Engineer: The target is an archaeal DUF1844 domain-containing protein, possibly just one domain of it. Its sequence is: MVSLEDILKDDHFKLLAFLITSARGCVDEPHLYGPFRLIDAASRLIDIMKKEGKVTEEILKLQELIEENKNLVMYDEEAFIKFLEDLSKELARIIKSQ

The binder is a nanobody, numbered sequentially along its chain, and starts as: QVQLQESGGGLVQAGGSLRLSCAASGRTDNLVLMGWFRKAPGKEREFVAAIFLSDGTIYYADSVKGRFAFSRDNAKNTVYLQMNSLKPEDTAVYYCVAHEYTRRNRKDYSEKKYWGQGTQVTVSS

Here is the predicted structure of the unmutated complex.
Amino acid sequence: MVSLEDILKDDHFKLLAFLITSARGCVDEPHLYGPFRLIDAASRLIDIMKKEGKVTEEILKLQELIEENKNLVMYDEEAFIKFLEDLSKELARIIKSQ
Amino acid sequence: QVQLQESGGGLVQAGGSLRLSCAASGRTDNLVLMGWFRKAPGKEREFVAAIFLSDGTIYYADSVKGRFAFSRDNAKNTVYLQMNSLKPEDTAVYYCVAHEYTRRNRKDYSEKKYWGQGTQVTVSS
């Protein structure tokens, strides 16, 4: 049994809360803010995976790409879309190389 | 229909601090993001920081992470940018931006960006 105080500090609960509030936010936000929130959530998930020892160098590189490029959504929508395409291809490459 | 008024700029020595304010007025109900961009002479306009108004999530450009802190008044019409450890490279005109988004149905939506007139920040060496 986990106390309320402990659950509010839990990293998985924090990510759950981020996803729920982001879904609500997307209802009234520009089209690209949804994709932005999703890849930001992916980066937060990788942080959790790091603490659990569930990462590879390639997964850490995905996170680096996310953090270096996600803010493009604020000022260069075409570059942001290209970044999402490249990120998706990189994930596919990682999966196939396993 | 949204007006943005920046204030708080000025001259400061390197290593110093300034606090910028941006007050939004008019029809602010549909604002979804407020943020800051800056423009230095001879450079392109650069993203600095932004807040998503629905959940308060804040994002920063890499060049300012750890030095600048974005915050929002409880009244929800004013945002602040606390700028610490200022460098000469931070010298620029700082612009407040607000992004409006309204959706009536799946195919009927609009979005509009509003910009303030800018406030000068000068960091001397």
């Amino acid at each position: 049994m986990v106390s309320l105080e402990d659950i509010l500090k839990d990293d998985h609960f924090k990510l759950l809360a981020f996803l729920i509030t982001s879904a609500r936010g997307c209802v009234d936000e520009p089209h690209l803010y949804g994709p932005f929130r999703l890849i930001d959530a992916a980066s937060r998930l990788i942080d959790i995976m790091k603490k659990e020892g569930k990462v590879t160098e390639e997964i850490l590189k995905l996170q680096e790409l996310i953090e270096e490029n996600k803010n493009l959504v604020m000022y260069d929508e075409e570059a942001f879309i290209k970044f999402l395409e490249d990120l998706s291809k990189e994930l596919a490459r990682i999966i196939k190389s396993q | 229909q949204v007006q943005l008024q920046e204030s708080g700029g000025g001259l400061v020595q390197a290593g110093g601090s300034l606090r910028l304010s941006c007050a939004a007025s008019g029809r602010t109900d549909n604002l979804v993001l407020m943020g800051w961009f800056r423009k230095a002479p001879g450079k392109e306009r650069e993203f600095v920081a932004a807040i998503f108004l629905s959940d308060g999530t804040i994002y920063y450009a890499d060049s300012v992470k750890g030095r600048f802190a974005f915050s929002r008044d409880n009244a929800k019409n004013t945002v602040y940018l606390q700028m610490n450890s200022l460098k000469p490279e931070d010298t620029a005109v700082y612009y407040c931006v607000a992004h409006e988004y309204t959706r009536r149905n799946r195919k009927d939506y609009s979005e509009k960006k509003y910009w303030g007139q800018g406030t000068q920040v000068t960091v001397s060496s």

Where does it sit?

Analyst: On a mostly helical site. The target offers Y33, F36 and M74 for packing, with D28, E29 and P30 toward one side and R37, D40, K70, N71 and Y75 nearby. The nanobody meets it with all three CDRs and some framework. Every structure and outcome here comes from prediction, not measurement, and real binding may differ.

Engineer: Each mutant is compared with the template, meaning the best design so far. Binder D55, in CDR2, forms a salt bridge with target R37. Does D55E leave binding unchanged?

Analyst: Yes, predicted binding is about the same. Glutamate keeps the bridge but lies near the like charge of target E29, and binder S54 loses its hydrogen bond to R37. The extra reach seems to buy nothing.

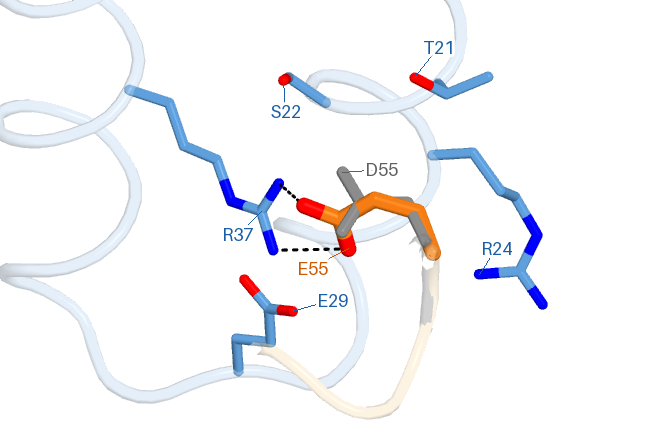
D55E near target E29 and R37, with the old side chain gray, the new one orange and target residues blue. Dashes in these pictures mark polar contacts in a single prediction; the text follows the consensus of the predictions, so the two can differ.

Engineer: Binder F52, also in CDR2, packs against target Y33, F36, R37 and M74. In which direction does F52G push binding?

Analyst: Downward, in the prediction. Glycine makes no lasting contact, and binder Y59 loses its hold on target D40 and K70. Removing the side chain probably leaves a hollow and unsettles its neighbours.

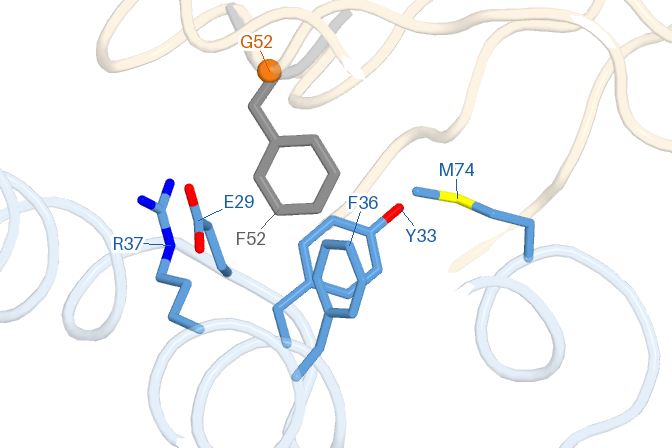
F52G beside target Y33, F36, R37 and M74.

Engineer: In CDR3, binder Y109 rests on target H31. Does Y109P improve affinity?

Analyst: No, computed affinity is about steady. Proline gives up the H31 contact, which suggests that it contributes little.

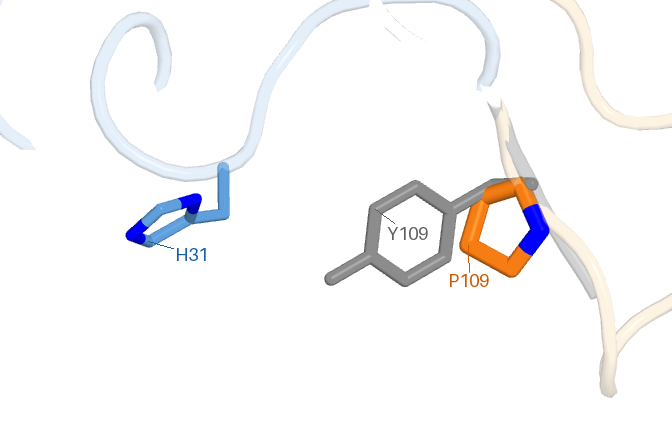
Y109P beside target H31.

Engineer: Back to binder F52, lying against target Y33, F36, R37 and M74. Does F52L leave binding unchanged?

Analyst: No, predicted binding goes up, and this becomes the template. Leucine itself packs only on Y33, but binder Y59 now reaches target M74, and binder K65 forms a salt bridge with target E67. A smaller hydrophobic side chain may let the surrounding surface settle without leaving the hollow that glycine would.

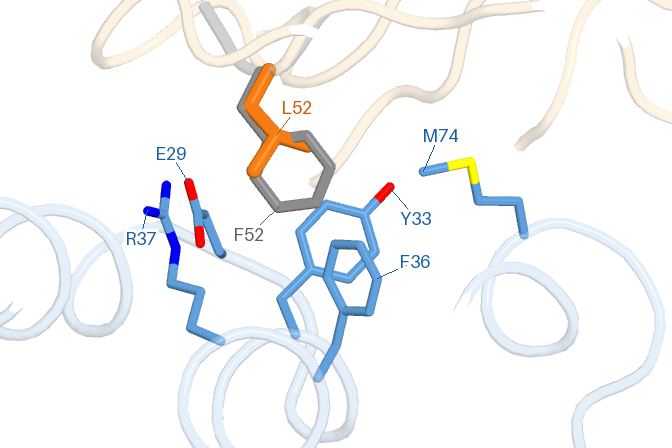
F52L among target Y33, F36, R37 and M74.

Engineer: Binder D55 still pairs with target R37. Which way does D55T push binding?

Analyst: Downward, by the model. Threonine trades the salt bridge for packing on target T21. Although binder L52 gains contact with target F36 and R37, that apparently fails to pay for a branched side chain with no charge to offer.

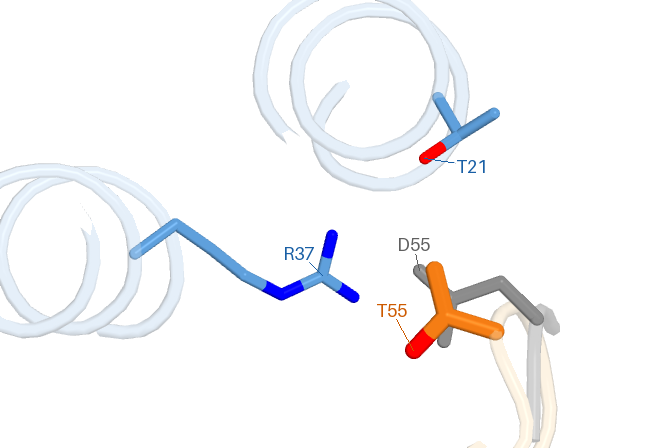
D55T near target T21 and R37.

Engineer: Binder T57, in CDR2, only grazes target F18, R37 and R44, while K112, in CDR3, has no stable contact. Does T57S+K112Y improve affinity?

Analyst: Yes, predicted affinity improves, and both swaps enter the template. S57 still just brushes F18 and R37, and Y112 stays clear of the target. Binder Y60 regains a backbone hydrogen bond to target N71, while binder E111 leaves target P30. These contacts don't clearly explain the gain, and neither swap can be credited alone.

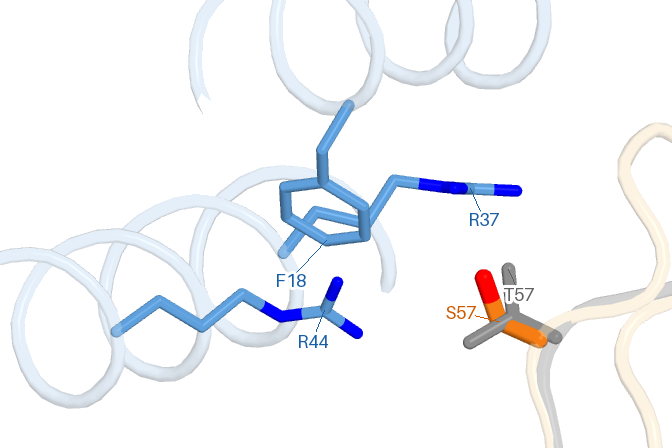
The T57S swap near target F18, R37 and R44.

Engineer: Binder S57 skims target F18 and R37, and Y101, in CDR3, lies across target D28, E29 and P30. Does S57I+Y101K leave binding unchanged?

Analyst: No, modelled binding goes down. Isoleucine packs on F18, but lysine retains only D28. New contacts appear, including a backbone hydrogen bond from binder T102 to D28, while binder A50 loses target M74 and Y60 loses its bond to target N71. Losing the ring may hurt, though either swap could be responsible.

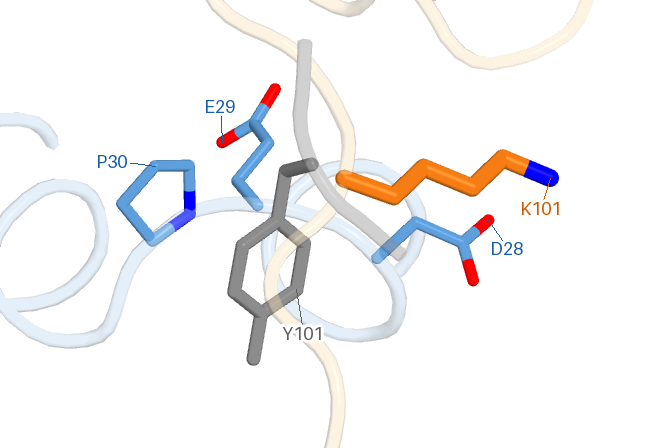
The Y101K swap beside target D28, E29 and P30.

Engineer: Binder L52 sits against target Y33. In which direction does L52W push binding?

Analyst: Sharply downward, as predicted. Tryptophan touches target E29, Y33, F36 and M74, but binder H99 stops packing on target P30 and Y33. The large ring probably crowds the site, so touching more residues need not mean fitting better.

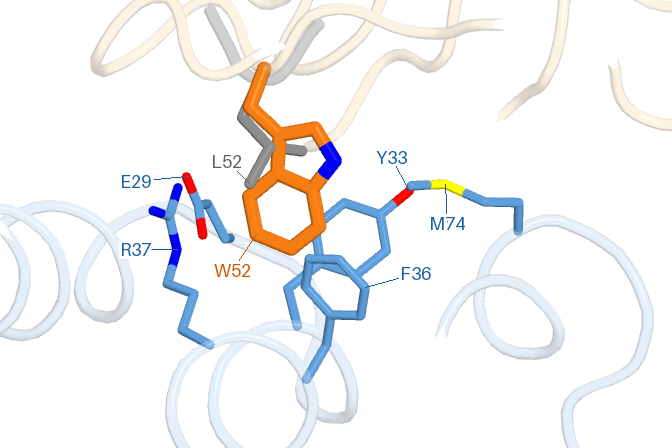
L52W among target E29, Y33, F36 and M74.

Engineer: Take binder D55 again, with its salt bridge to target R37. Does D55G improve affinity?

Analyst: Yes, computed affinity improves, and G55 joins the template. Glycine has no steady contact, but binder L52 adds packing on target F36 and R37. Binder S54 exchanges its earlier hydrogen bonds to target E29 and R37 for a backbone bond to R37. Since threonine also removes the charge and fares worse, the benefit probably comes from glycine's small size or backbone freedom.

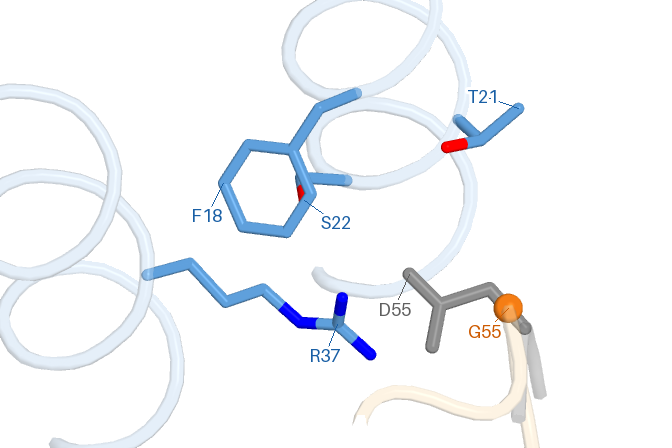
D55G near target T21, S22 and R37.

Engineer: Binder Y101 covers target D28, E29 and P30. Does Y101F leave binding unchanged?

Analyst: Yes, it is essentially unchanged in the prediction. Phenylalanine covers the same residues, so the hydroxyl appears dispensable.

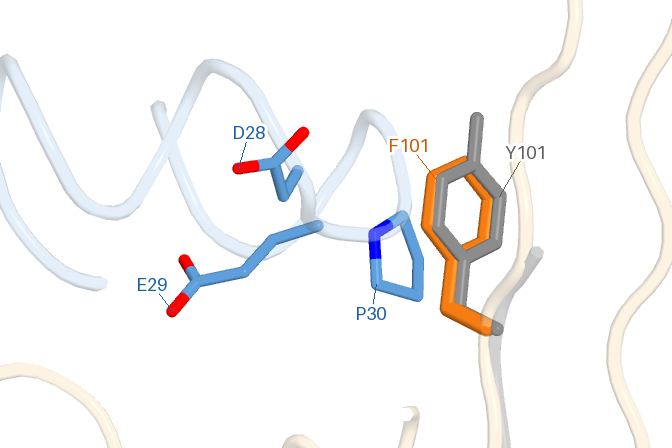
Y101F against target D28, E29 and P30.

Engineer: With the same tyrosine on the same patch, which way does Y101T push binding?

Analyst: Steeply downward in the model, which no longer places the nanobody with confidence. There are no reliable new contacts to read. Threonine is presumably too short to replace a flat ring spread over P30 and its neighbours.

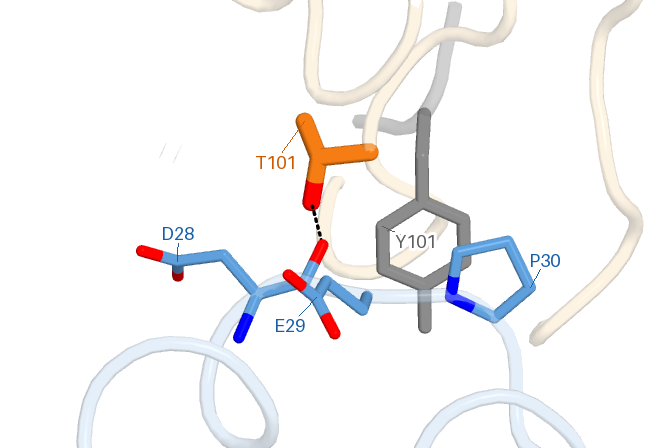
Y101T with target D28, E29 and P30.

Engineer: Binder Y59, in CDR2, packs on target F36, D40 and K70 and hydrogen-bonds to D40. Binder E111, in CDR3, is back against target P30 in this template. Does Y59R+E111L improve affinity?

Analyst: No, predicted affinity drops heavily, and the binding arrangement becomes uncertain. Arginine could in principle pair with D40, but may be a poor substitute for a ring between F36 and K70. With E111L alongside it, the cause can't be isolated.

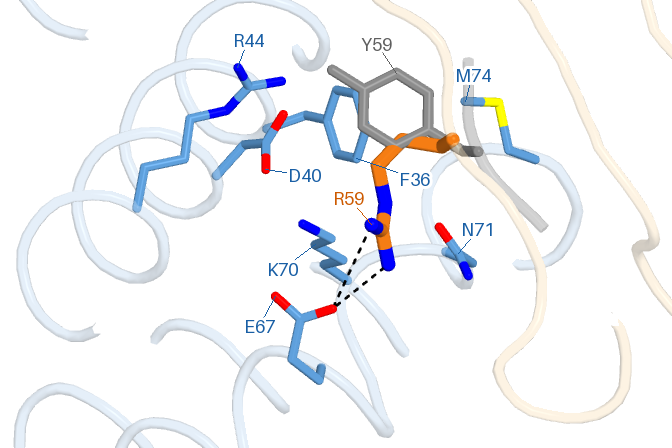
The Y59R swap near target F36, D40 and K70.

Engineer: In CDR1, binder L33 packs against target Y33 and M74. Does L33V leave binding unchanged?

Analyst: No, expected binding falls a long way, and no dependable complex emerges. Valine is still hydrophobic, but it is shorter and branches next to the backbone, so it may fail to fill the space against those residues.

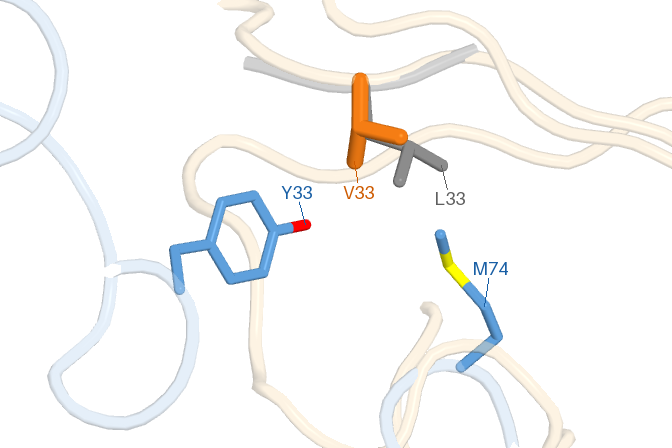
L33V, laid onto the template's pose, beside target Y33 and M74.

Engineer: Binder H99, in CDR3, packs on target P30 and Y33 and hydrogen-bonds to Y33. In which direction does H99Y push binding?

Analyst: Nowhere much; the prediction stays put. Tyrosine keeps the packing without the hydrogen bond, while binder V32 loses target Y33 and binder F37 loses target M74. Another ring seems to serve about as well.

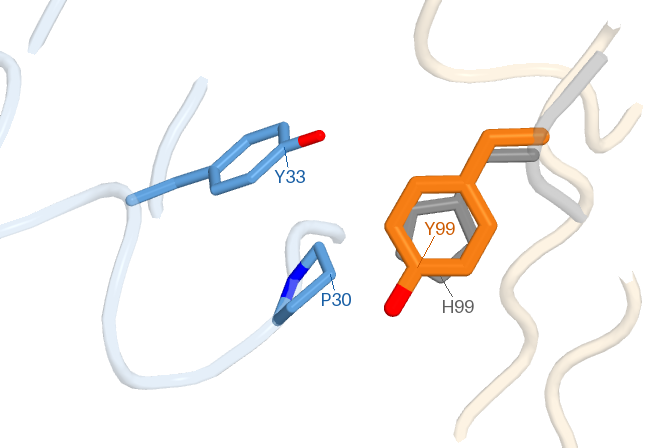
H99Y against target P30 and Y33.

Engineer: Binder Y59 has its ring on target F36 and K70 and its hydrogen bond to target D40. Does Y59L improve affinity?

Analyst: No, modelled affinity drops steeply. Leucine packs on target F36, K70, N71 and M74, and binder S57 takes up a hydrogen bond to D40. But in the binder's framework, F37 loses target M74 and Y75, and F47 loses target N71. Tyrosine's shape and hydroxyl may together hold the nanobody at an angle that seats its framework.

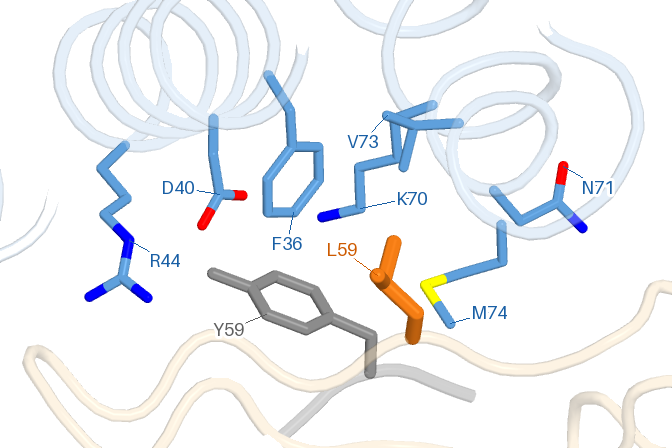
Y59L among target F36, D40, K70, N71 and M74.

Engineer: In CDR2, binder S54 makes a backbone hydrogen bond to target R37, and S57 lightly touches target F18 and R44. Does S54L+S57K leave binding unchanged?

Analyst: No, predicted binding goes down. Leucine keeps the backbone bond and adds packing on target T21 and R24. Lysine packs on F18 and forms a salt bridge with target D40, but comes close to the positive R44. Repulsion or added bulk may outweigh the gains, though the swaps can't be separated.

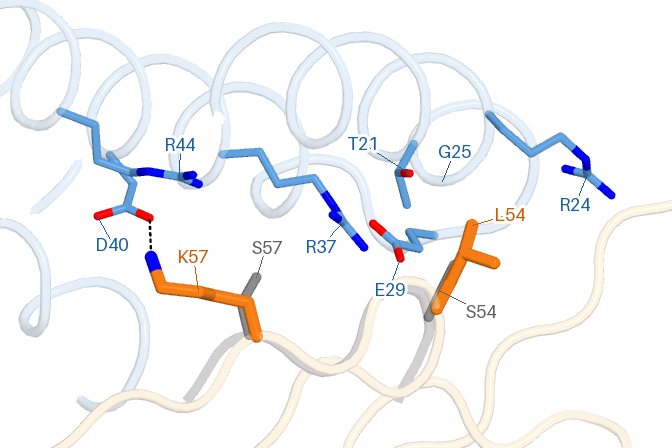
S54L+S57K near target T21, R24, R37, D40 and R44.

Engineer: Binder H99 lies on target P30 and Y33, with a hydrogen bond to the latter. Which way does H99N push binding?

Analyst: Far downward in the prediction, with no trustworthy placement of the nanobody. Asparagine can form hydrogen bonds but has no ring. Since tyrosine is tolerated without that bond, ring packing is probably what matters here.

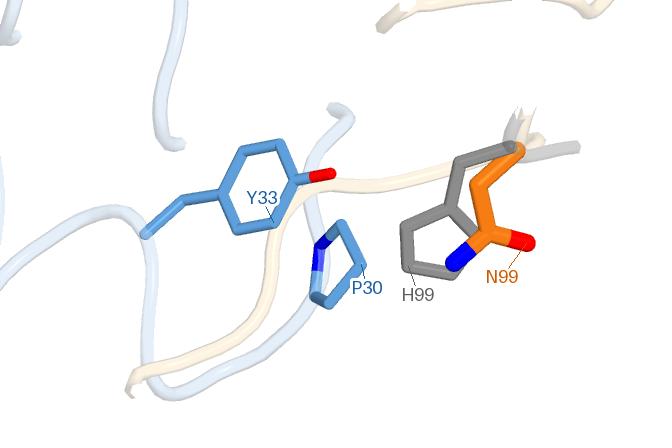
H99N, laid onto the template's pose, beside target P30 and Y33.

Engineer: Which design is best overall?

Analyst: The one carrying F52L+D55G+T57S+K112Y. Its predicted binding is far better than the starting design's, and its interface is modelled with confidence. Its sequence is: QVQLQESGGGLVQAGGSLRLSCAASGRTDNLVLMGWFRKAPGKEREFVAAILLSGGSIYYADSVKGRFAFSRDNAKNTVYLQMNSLKPEDTAVYYCVAHEYTRRNRKDYSEYKYWGQGTQVTVSS

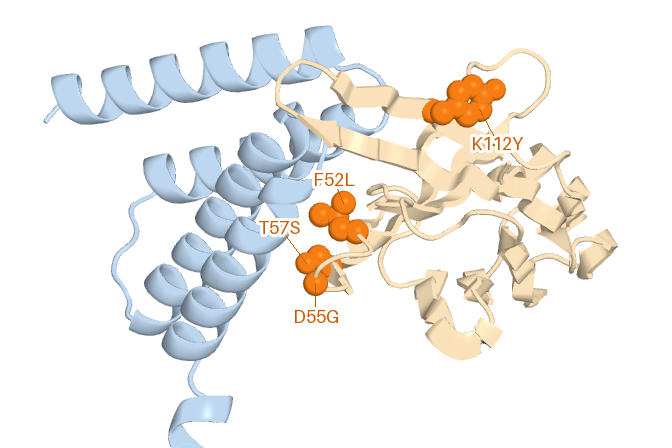
The final complex, with the target pale blue, the binder pale orange and the side chains that differ from the start as orange spheres.

Engineer: So what does this target want from a binder?

Analyst: The predictions favor closely fitted hydrophobic packing around target Y33, F36 and M74. That means leucine at binder position 33, where valine fares badly, and leucine at 52, where glycine seems too small and phenylalanine and especially tryptophan too large.

They also favor rings at three binder positions: tyrosine at 59, against target F36, D40 and K70; histidine or tyrosine at 99, against target P30 and Y33; and tyrosine or phenylalanine at 101, over target D28, E29 and P30. Binder F37 and F47 cover target M74 and Y75, and binder K65 pairs with target E67, though no mutant tests them directly.

Near target R37, the predictions favor glycine at binder 55 over a salt bridge. Small residues at binder 54 and 57 look prudent, although that evidence comes from paired swaps. Avoid replacing the key rings with short or non-aromatic side chains, and avoid adding bulk merely to gain contacts, since it can cost packing elsewhere.